# Designing a nanobody against a DUF4926 domain-containing protein

The target is a bacterial DUF4926 domain-containing protein.

Target sequence: MKKIKELDTVALLKNIPKKNLSKGQVGTVVEKLDSNTFEIEFSNAKGETILTIPVKKRDLILLRFEPVSA

Starting nanobody, numbered sequentially rather than by antibody convention: QVQLQESGGGLVQAGGSLRLSCAASGSISNIIGFGWYRQAPGKQRELVAVIIDENTNYADSVKGRFTISRDNAKNTVYLQMDSLRPEDTAVYYCNAMVYSDDLYYYWGQGTQVTVSS

Folding the sequences together gives this model.
Amino acid sequence: MKKIKELDTVALLKNIPKKNLSKGQVGTVVEKLDSNTFEIEFSNAKGETILTIPVKKRDLILLRFEPVSA
Amino acid sequence: QVQLQESGGGLVQAGGSLRLSCAASGSISNIIGFGWYRQAPGKQRELVAVIIDENTNYADSVKGRFTISRDNAKNTVYLQMDSLRPEDTAVYYCNAMVYSDDLYYYWGQGTQVTVSS
């Protein structure tokens, strides 16, 4: 799998009820905090930042905007 | 493990509509979401829409015109494309995201959508 890096678009793989975030919610990687943890900025549909929180790599899916082949 | 078959592509005049379908079969129990991607001639493949559980997200270029949905009983994902423009011309690919011990991506063969002016 390709590594998650700064400015990548990702989605949550689990709910985070305390933060009103749900599985499938899309965010942007702000910073890699360690080998398994990334600071993610979540935005609403208007592009306004809701919050920024650390999320484990295993709880993220990389949404690809780059071609897979050719 | 997962097979995907797109359908519903074709030729349509600008302003028209098409509905794409993608049926999933095989080892489908661990599918967590679906996506639609497209690739225009001379361009890179791009994400058009994604659905994970009930959450949807769209590329800015299609927001308000395209709608992704799924029928879990049929293991099928749809892309309703309204107000089509010539720049929507591309091969559209279905993607399934499967999570078990790791995350796996499966792809369909693609269906051509051509929008004439």

All structures and binding outcomes here are computed predictions, and none has been measured.

## Step 1

Is changing the binder's asparagine 55 to aspartate and leucine 103 to phenylalanine a good idea?

Result: No, predicted binding drops. The substitutions add negative charge to the CDR2 loop and an aromatic ring to CDR3. Neither design docks convincingly, so contacts cannot explain the decline. The starting design remains the reference, our best so far.

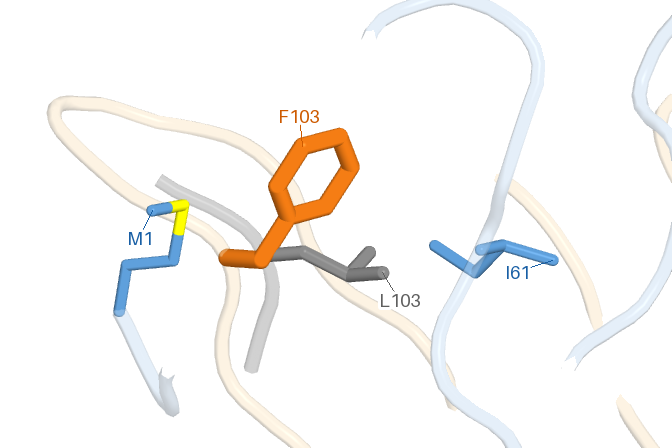
Leucine 103 to phenylalanine near target Met1 and Ile61, with the old binder overlaid on the new pose (old side chain gray, new orange, target blue). The close-ups each come from a single predicted structure, whose polar contacts are dashed; the text follows the consensus of the predictions, so the two can differ.

## Step 2

Does changing isoleucine 52 to glutamine and aspartate 102 to tryptophan weaken or strengthen binding?

Result: It weakens predicted binding. CDR2 trades a hydrophobic side chain for a polar one, while CDR3 swaps a charge for a bulky ring. With placement still uncertain, the cause is unclear.

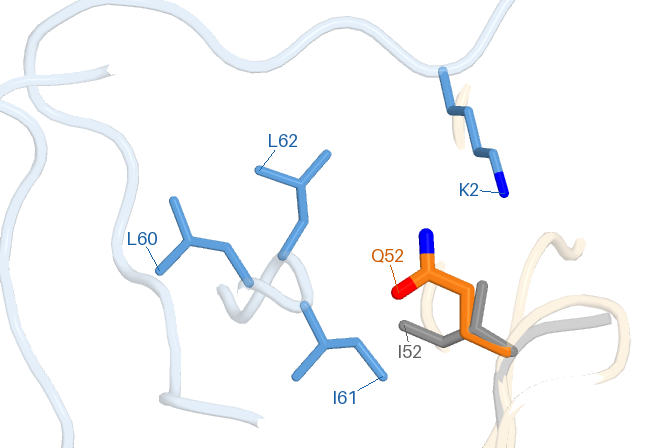
Isoleucine 52 to glutamine near target Ile61 and Leu62, with the old binder overlaid on the new pose.

## Step 3

Should we worry about changing asparagine 55 to aspartate and tyrosine 105 to arginine?

Result: Yes, binding is predicted to worsen. Each loop gains a charge, and no reliable binding mode emerges. Both variants with Asp55 fare worse, though neither tests it alone.

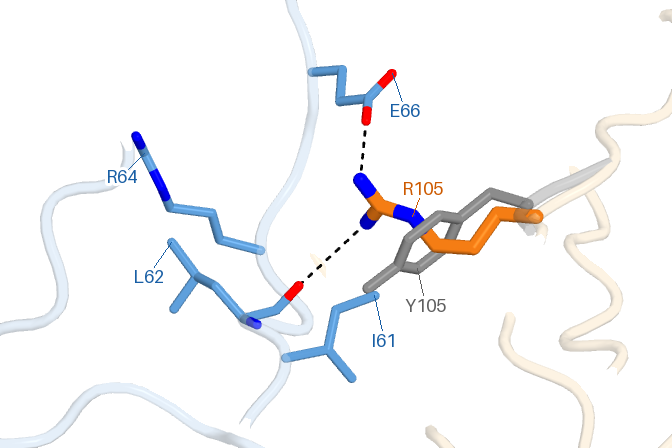
Tyrosine 105 to arginine near target Leu62, Arg64 and Glu66, with the old binder overlaid on the new pose.

## Step 4

Is the target bound less tightly after changing aspartate 53 to asparagine and tyrosine 99 to isoleucine?

Result: No, about equally tightly in the model. Removing a CDR2 charge and a CDR3 ring leaves the docking unresolved. We keep the starting design.

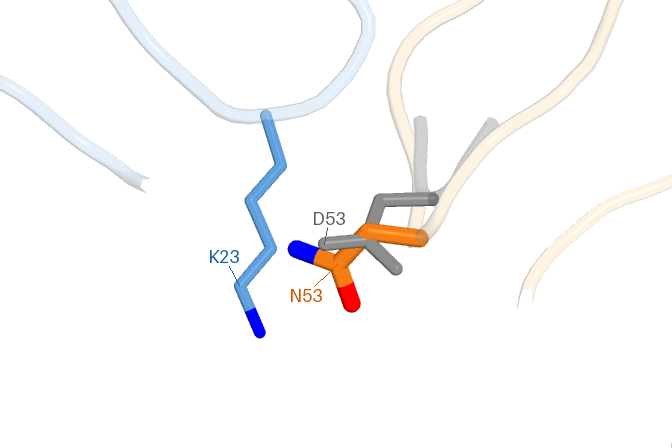
Aspartate 53 to asparagine near target Lys23.

## Step 5

Suppose we change aspartate 53 to tyrosine and asparagine 55 to glutamine. Is this a poorer binder?

Result: No, it is predicted to be far better. A well-defined complex appears, with Tyr53 against target Lys23 and Gln55 against target Gly24 and Gln25. A ring can lie along lysine's hydrocarbon stem, and glutamine reaches farther than asparagine. Either may help settle CDR2, and both enter the new reference.

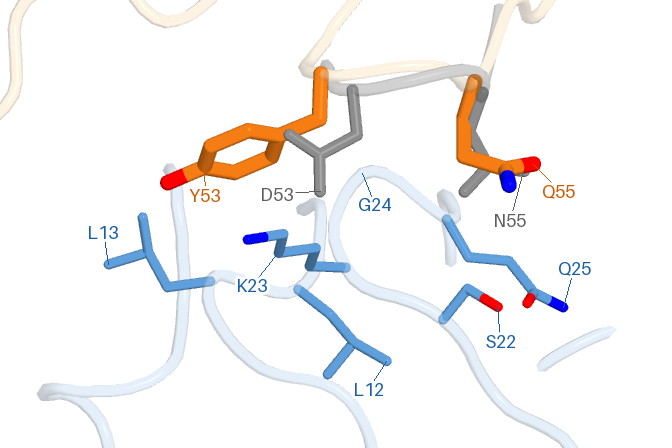
Aspartate 53 to tyrosine and asparagine 55 to glutamine beside target Lys23, Gly24 and Gln25.

## Step 6

Is changing tyrosine 53 to lysine and tyrosine 105 to tryptophan good or bad for binding?

Result: Bad; predicted binding drops sharply, and the docking becomes unreliable. In the reference, Tyr53 meets target Lys23, while Tyr105 rests on target Ile61 and hydrogen-bonds to the Leu62 backbone. Lys53 may repel the target's lysine, and tryptophan may not fit tyrosine's place.

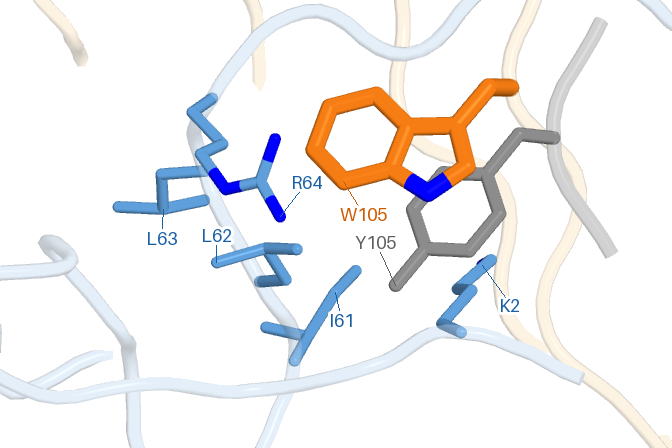
Tyrosine 105 to tryptophan near target Ile61 and Leu62.

## Step 7

Does binding weaken or strengthen when we change tyrosine 53 to aspartate and asparagine 57 to phenylalanine?

Result: It weakens in the model. Asp53 keeps the contact with target Lys23 and adds a salt bridge, and binder Ile52 now touches that lysine too. Phe57 meets target Val26, as asparagine does. Charge pairing carries a cost in displaced water, so it may not compensate for the lost ring.

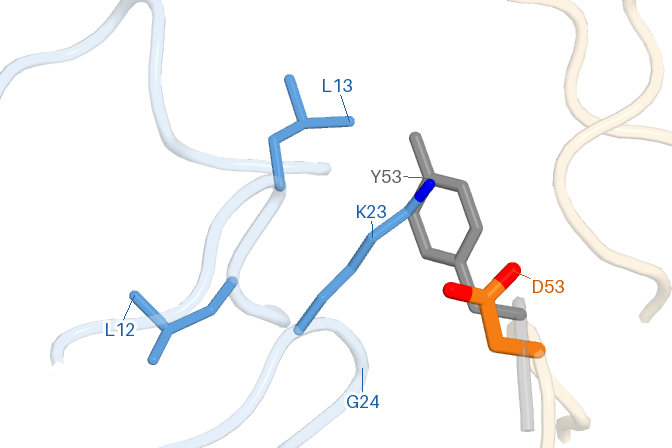
Tyrosine 53 to aspartate beside target Lys23.

## Step 8

Is there cause for concern in changing isoleucine 32 to proline and tyrosine 53 to phenylalanine?

Result: Yes, binding is expected to worsen. In CDR1, Ile32 only grazes target Leu13 and Ile61, whereas Pro32 sits against Leu13. Phe53 keeps target Lys23 and also reaches Leu13. Binder Met97 gains contact with target Leu63, but binder Tyr99 loses Leu13. The loops may be competing for that leucine.

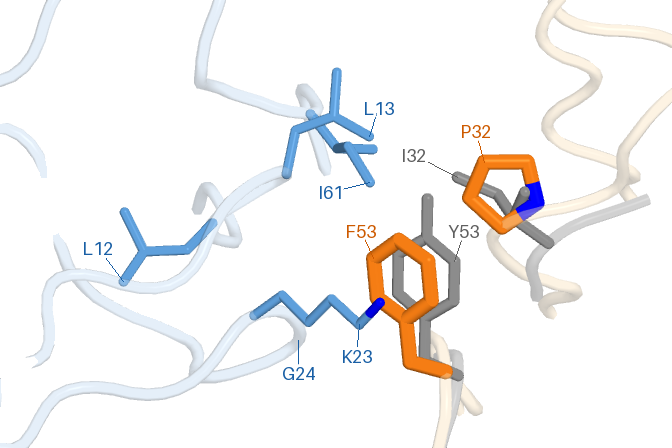
Isoleucine 32 to proline and tyrosine 53 to phenylalanine near target Leu13 and Lys23.

## Step 9

Does the binder hold less tightly after changing tyrosine 53 to glutamine and asparagine 57 to glutamate?

Result: Yes, much less tightly, the model predicts. The old residues touch target Lys23 and Val26, but the variant has no trustworthy placement. Losing the ring and putting a charge beside hydrophobic valine are both plausible causes.

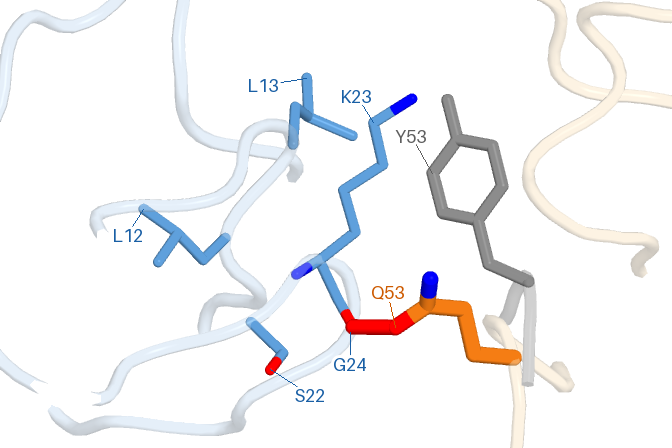
Tyrosine 53 to glutamine near target Lys23.

## Step 10

Suppose we change asparagine 57 to histidine and valine 98 to alanine. Does the binder become poorer?

Result: No, it is predicted to improve. His57 keeps the contact with target Val26, perhaps offering a broader face while staying polar. Position 98 has no lasting target contact before or after, so any effect is probably indirect. Framework Tyr93 also picks up target Phe65. Both substitutions join the reference, and the credit cannot be divided.

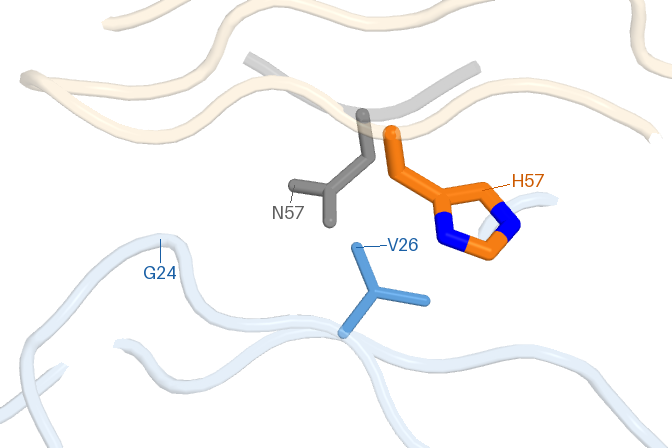
Asparagine 57 to histidine beside target Gly24 and Val26.

## Step 11

Is changing methionine 97 to phenylalanine and tyrosine 99 to isoleucine a good move?

Result: No, predicted binding drops. Phe97 presses against target Ile61 and Leu63, which methionine only brushes, and Ile99 retains target Leu13. However, binder Ile52 loses target Ile61, and binder Tyr93 loses target Phe65. Closer local packing may come with a poorer fit elsewhere.

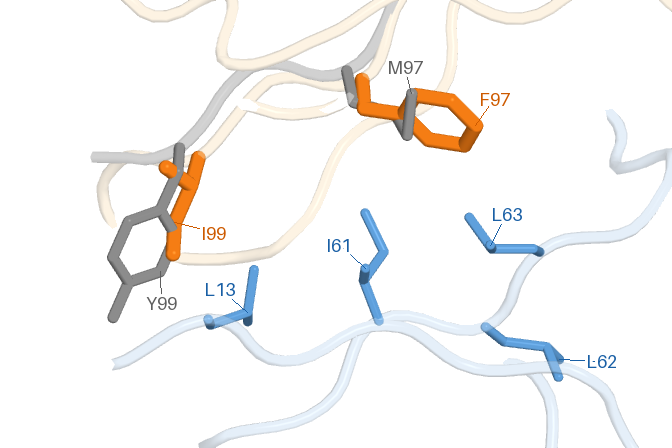
Methionine 97 to phenylalanine and tyrosine 99 to isoleucine near target Leu13, Ile61 and Leu63.

## Step 12

Does changing tyrosine 53 to tryptophan and tyrosine 105 to phenylalanine weaken or strengthen binding?

Result: Neither; predicted binding holds about steady. Trp53 spreads from target Lys23 onto Leu13 and Gly24. Phe105 stays on target Ile61 but, lacking a hydroxyl, loses the hydrogen bond to the Leu62 backbone. A gain and a loss may cancel, or both may be small. The reference keeps its tyrosines.

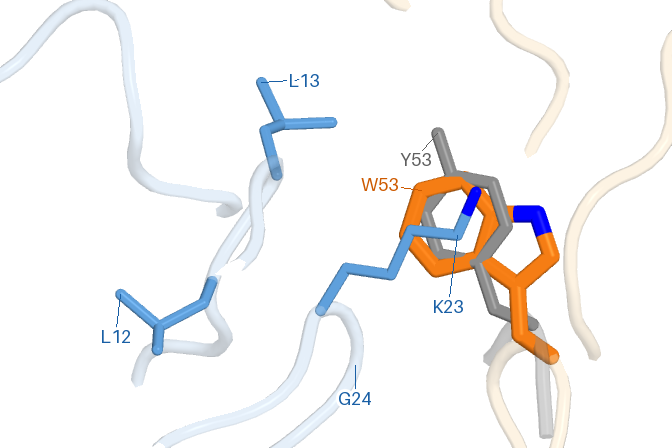
Tyrosine 53 to tryptophan beside target Leu13, Lys23 and Gly24.

## Step 13

Should changing isoleucine 52 to asparagine and tyrosine 105 to isoleucine worry us?

Result: Yes, binding is predicted to worsen greatly, with no dependable docking. In the reference, Ile52 nestles against target Gly24, Ile61 and Leu63, a largely nonpolar patch that probably suits asparagine poorly. Ile105 also lacks the ring and hydroxyl that tyrosine offers target Ile61 and Leu62.

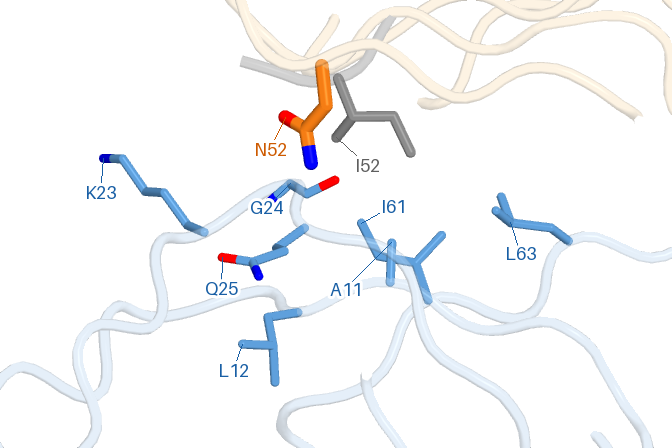
Isoleucine 52 to asparagine near target Gly24, Ile61 and Leu63, with the variant overlaid on the earlier design's pose.

## Step 14

Is the target held less tightly after changing histidine 57 to leucine and tyrosine 99 to methionine?

Result: Yes, far less tightly in the model. The two positions keep their target partners, Val26 and Leu13 respectively. Elsewhere, binder Tyr37 gains a hydrogen bond to the target's Leu63 backbone, Arg45 reaches target Pro67, and Ile52 trades target Leu63 for Ala11. Binder Gln55 and Tyr93 lose target Gln25 and Phe65. This suggests a shifted binder, though the contacts hardly explain so large a drop.

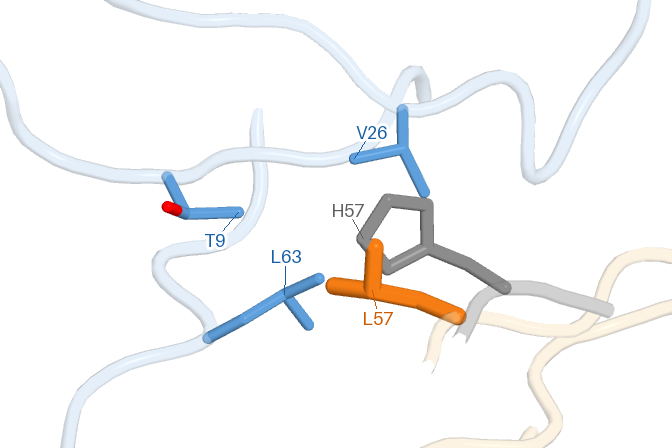
Histidine 57 to leucine near target Thr9, Val26 and Leu63.

## Step 15

Suppose we change tyrosine 53 to aspartate and tyrosine 99 to phenylalanine. Is the binder poorer?

Result: Yes, it is predicted to be poorer. Asp53 again forms a salt bridge with target Lys23, and Phe99 preserves the contact with target Leu13. Binder Ile52 loses target Leu63, and Gln55 loses target Gln25. As in step 7, a variant with the salt bridge falls short of one with the ring.

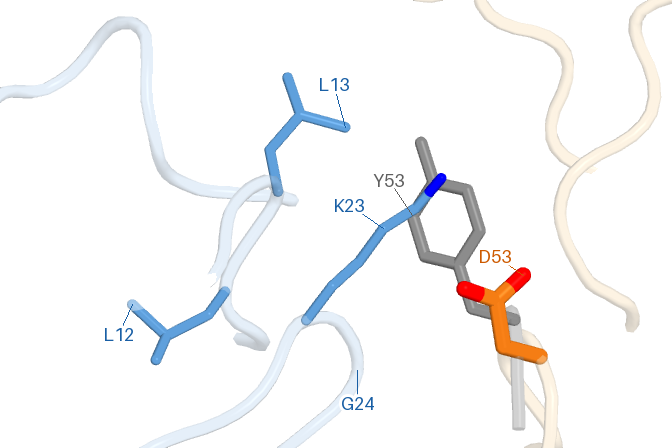
Tyrosine 53 to aspartate beside target Lys23 and Gly24.

## Step 16

Is changing histidine 57 to alanine and leucine 103 to phenylalanine a good idea or a bad one?

Result: A bad one; predicted binding drops. Ala57 still touches target Val26, Phe103 adds target Leu13 to leucine's Ile61 contact, and binder Met97 gains Ile61. But binder Ile52 loses that residue, while framework Tyr37 and Arg45 lose target Leu63 and Phe65. The larger ring may nudge the framework away.

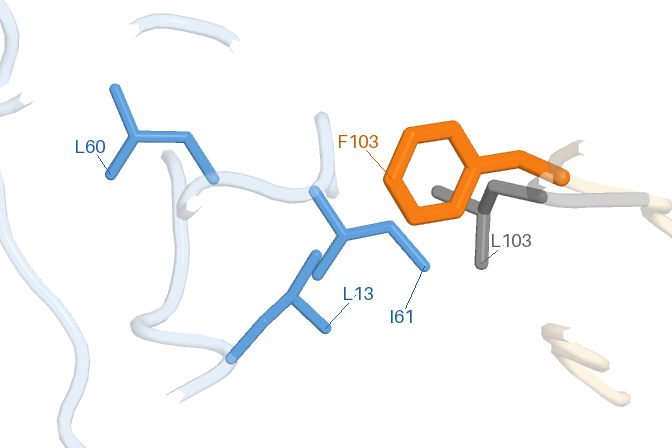
Leucine 103 to phenylalanine near target Leu13 and Ile61.

## Step 17

Does changing serine 29 to phenylalanine and methionine 97 to phenylalanine weaken or strengthen binding?

Result: It strengthens predicted binding, and both substitutions enter the reference. Phe97 again turns methionine's glancing contacts with target Ile61 and Leu63 into full packing. Binder Tyr37 gains a hydrogen bond to the Leu63 backbone, although Ile52 loses Leu63 and Tyr93 loses target Phe65. Position 29, in CDR1, has no consistent target contact either way. The contrast with step 11 could reflect keeping Tyr99, an indirect effect of Phe29, or both.

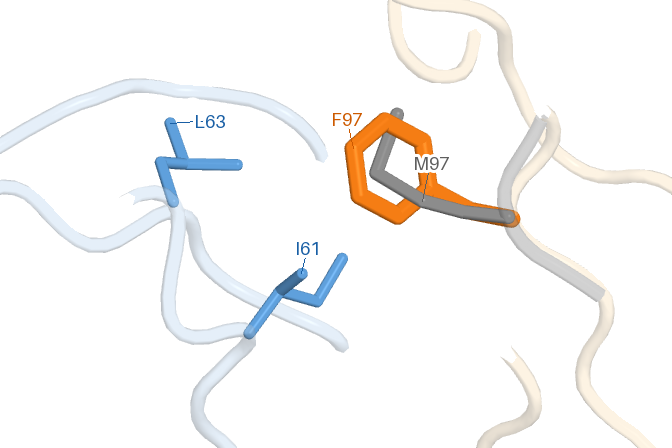
Methionine 97 to phenylalanine beside target Ile61 and Leu63.

## What the predictions favor

The best design comes from step 17. It carries Phe29, Tyr53, Gln55, His57, Phe97 and Ala98, has a confidently modelled interface, and is predicted to bind far better than the start.

Final sequence: QVQLQESGGGLVQAGGSLRLSCAASGSIFNIIGFGWYRQAPGKQRELVAVIIYEQTHYADSVKGRFTISRDNAKNTVYLQMDSLRPEDTAVYYCNAFAYSDDLYYYWGQGTQVTVSS

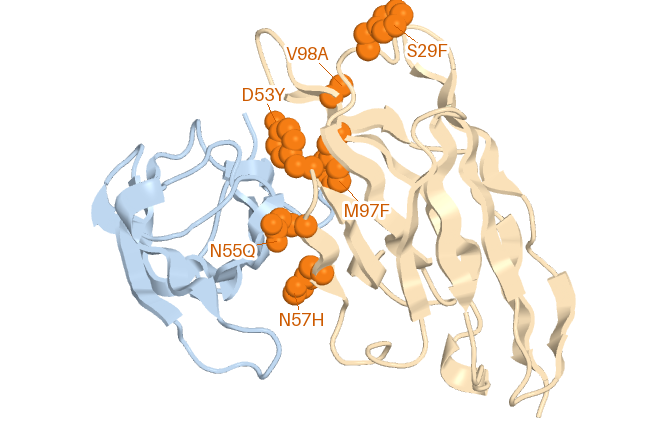
The final complex, with the target pale blue, the binder pale orange and side chains that differ from the start as orange spheres.

The predictions favor hydrophobic and aromatic cover for target Ile61, Leu63 and Phe65. Binder Ile52, Phe97, Leu103 and Tyr105 surround Ile61. Tyr37, Leu47, Val50 and Phe97 cover Leu63, while framework Tyr37, Arg45 and Trp107 meet Phe65. Tyrosines 37 and 105 also hydrogen-bond to the target backbone.

Around that patch, the favored binder has tyrosine or possibly tryptophan at 53 for target Lys23, glutamine at 55 for Gly24 and Gln25, histidine at 57 for Val26, and tyrosine at 99 for Leu13.

Since every substitution is tested in a pair, the cautions are tentative. The predictions favor avoiding polar residues at 52, charged or non-aromatic ones at 53, extra bulk at 103, and replacements for His57 or Tyr99. A new local contact is no guarantee of a better overall fit.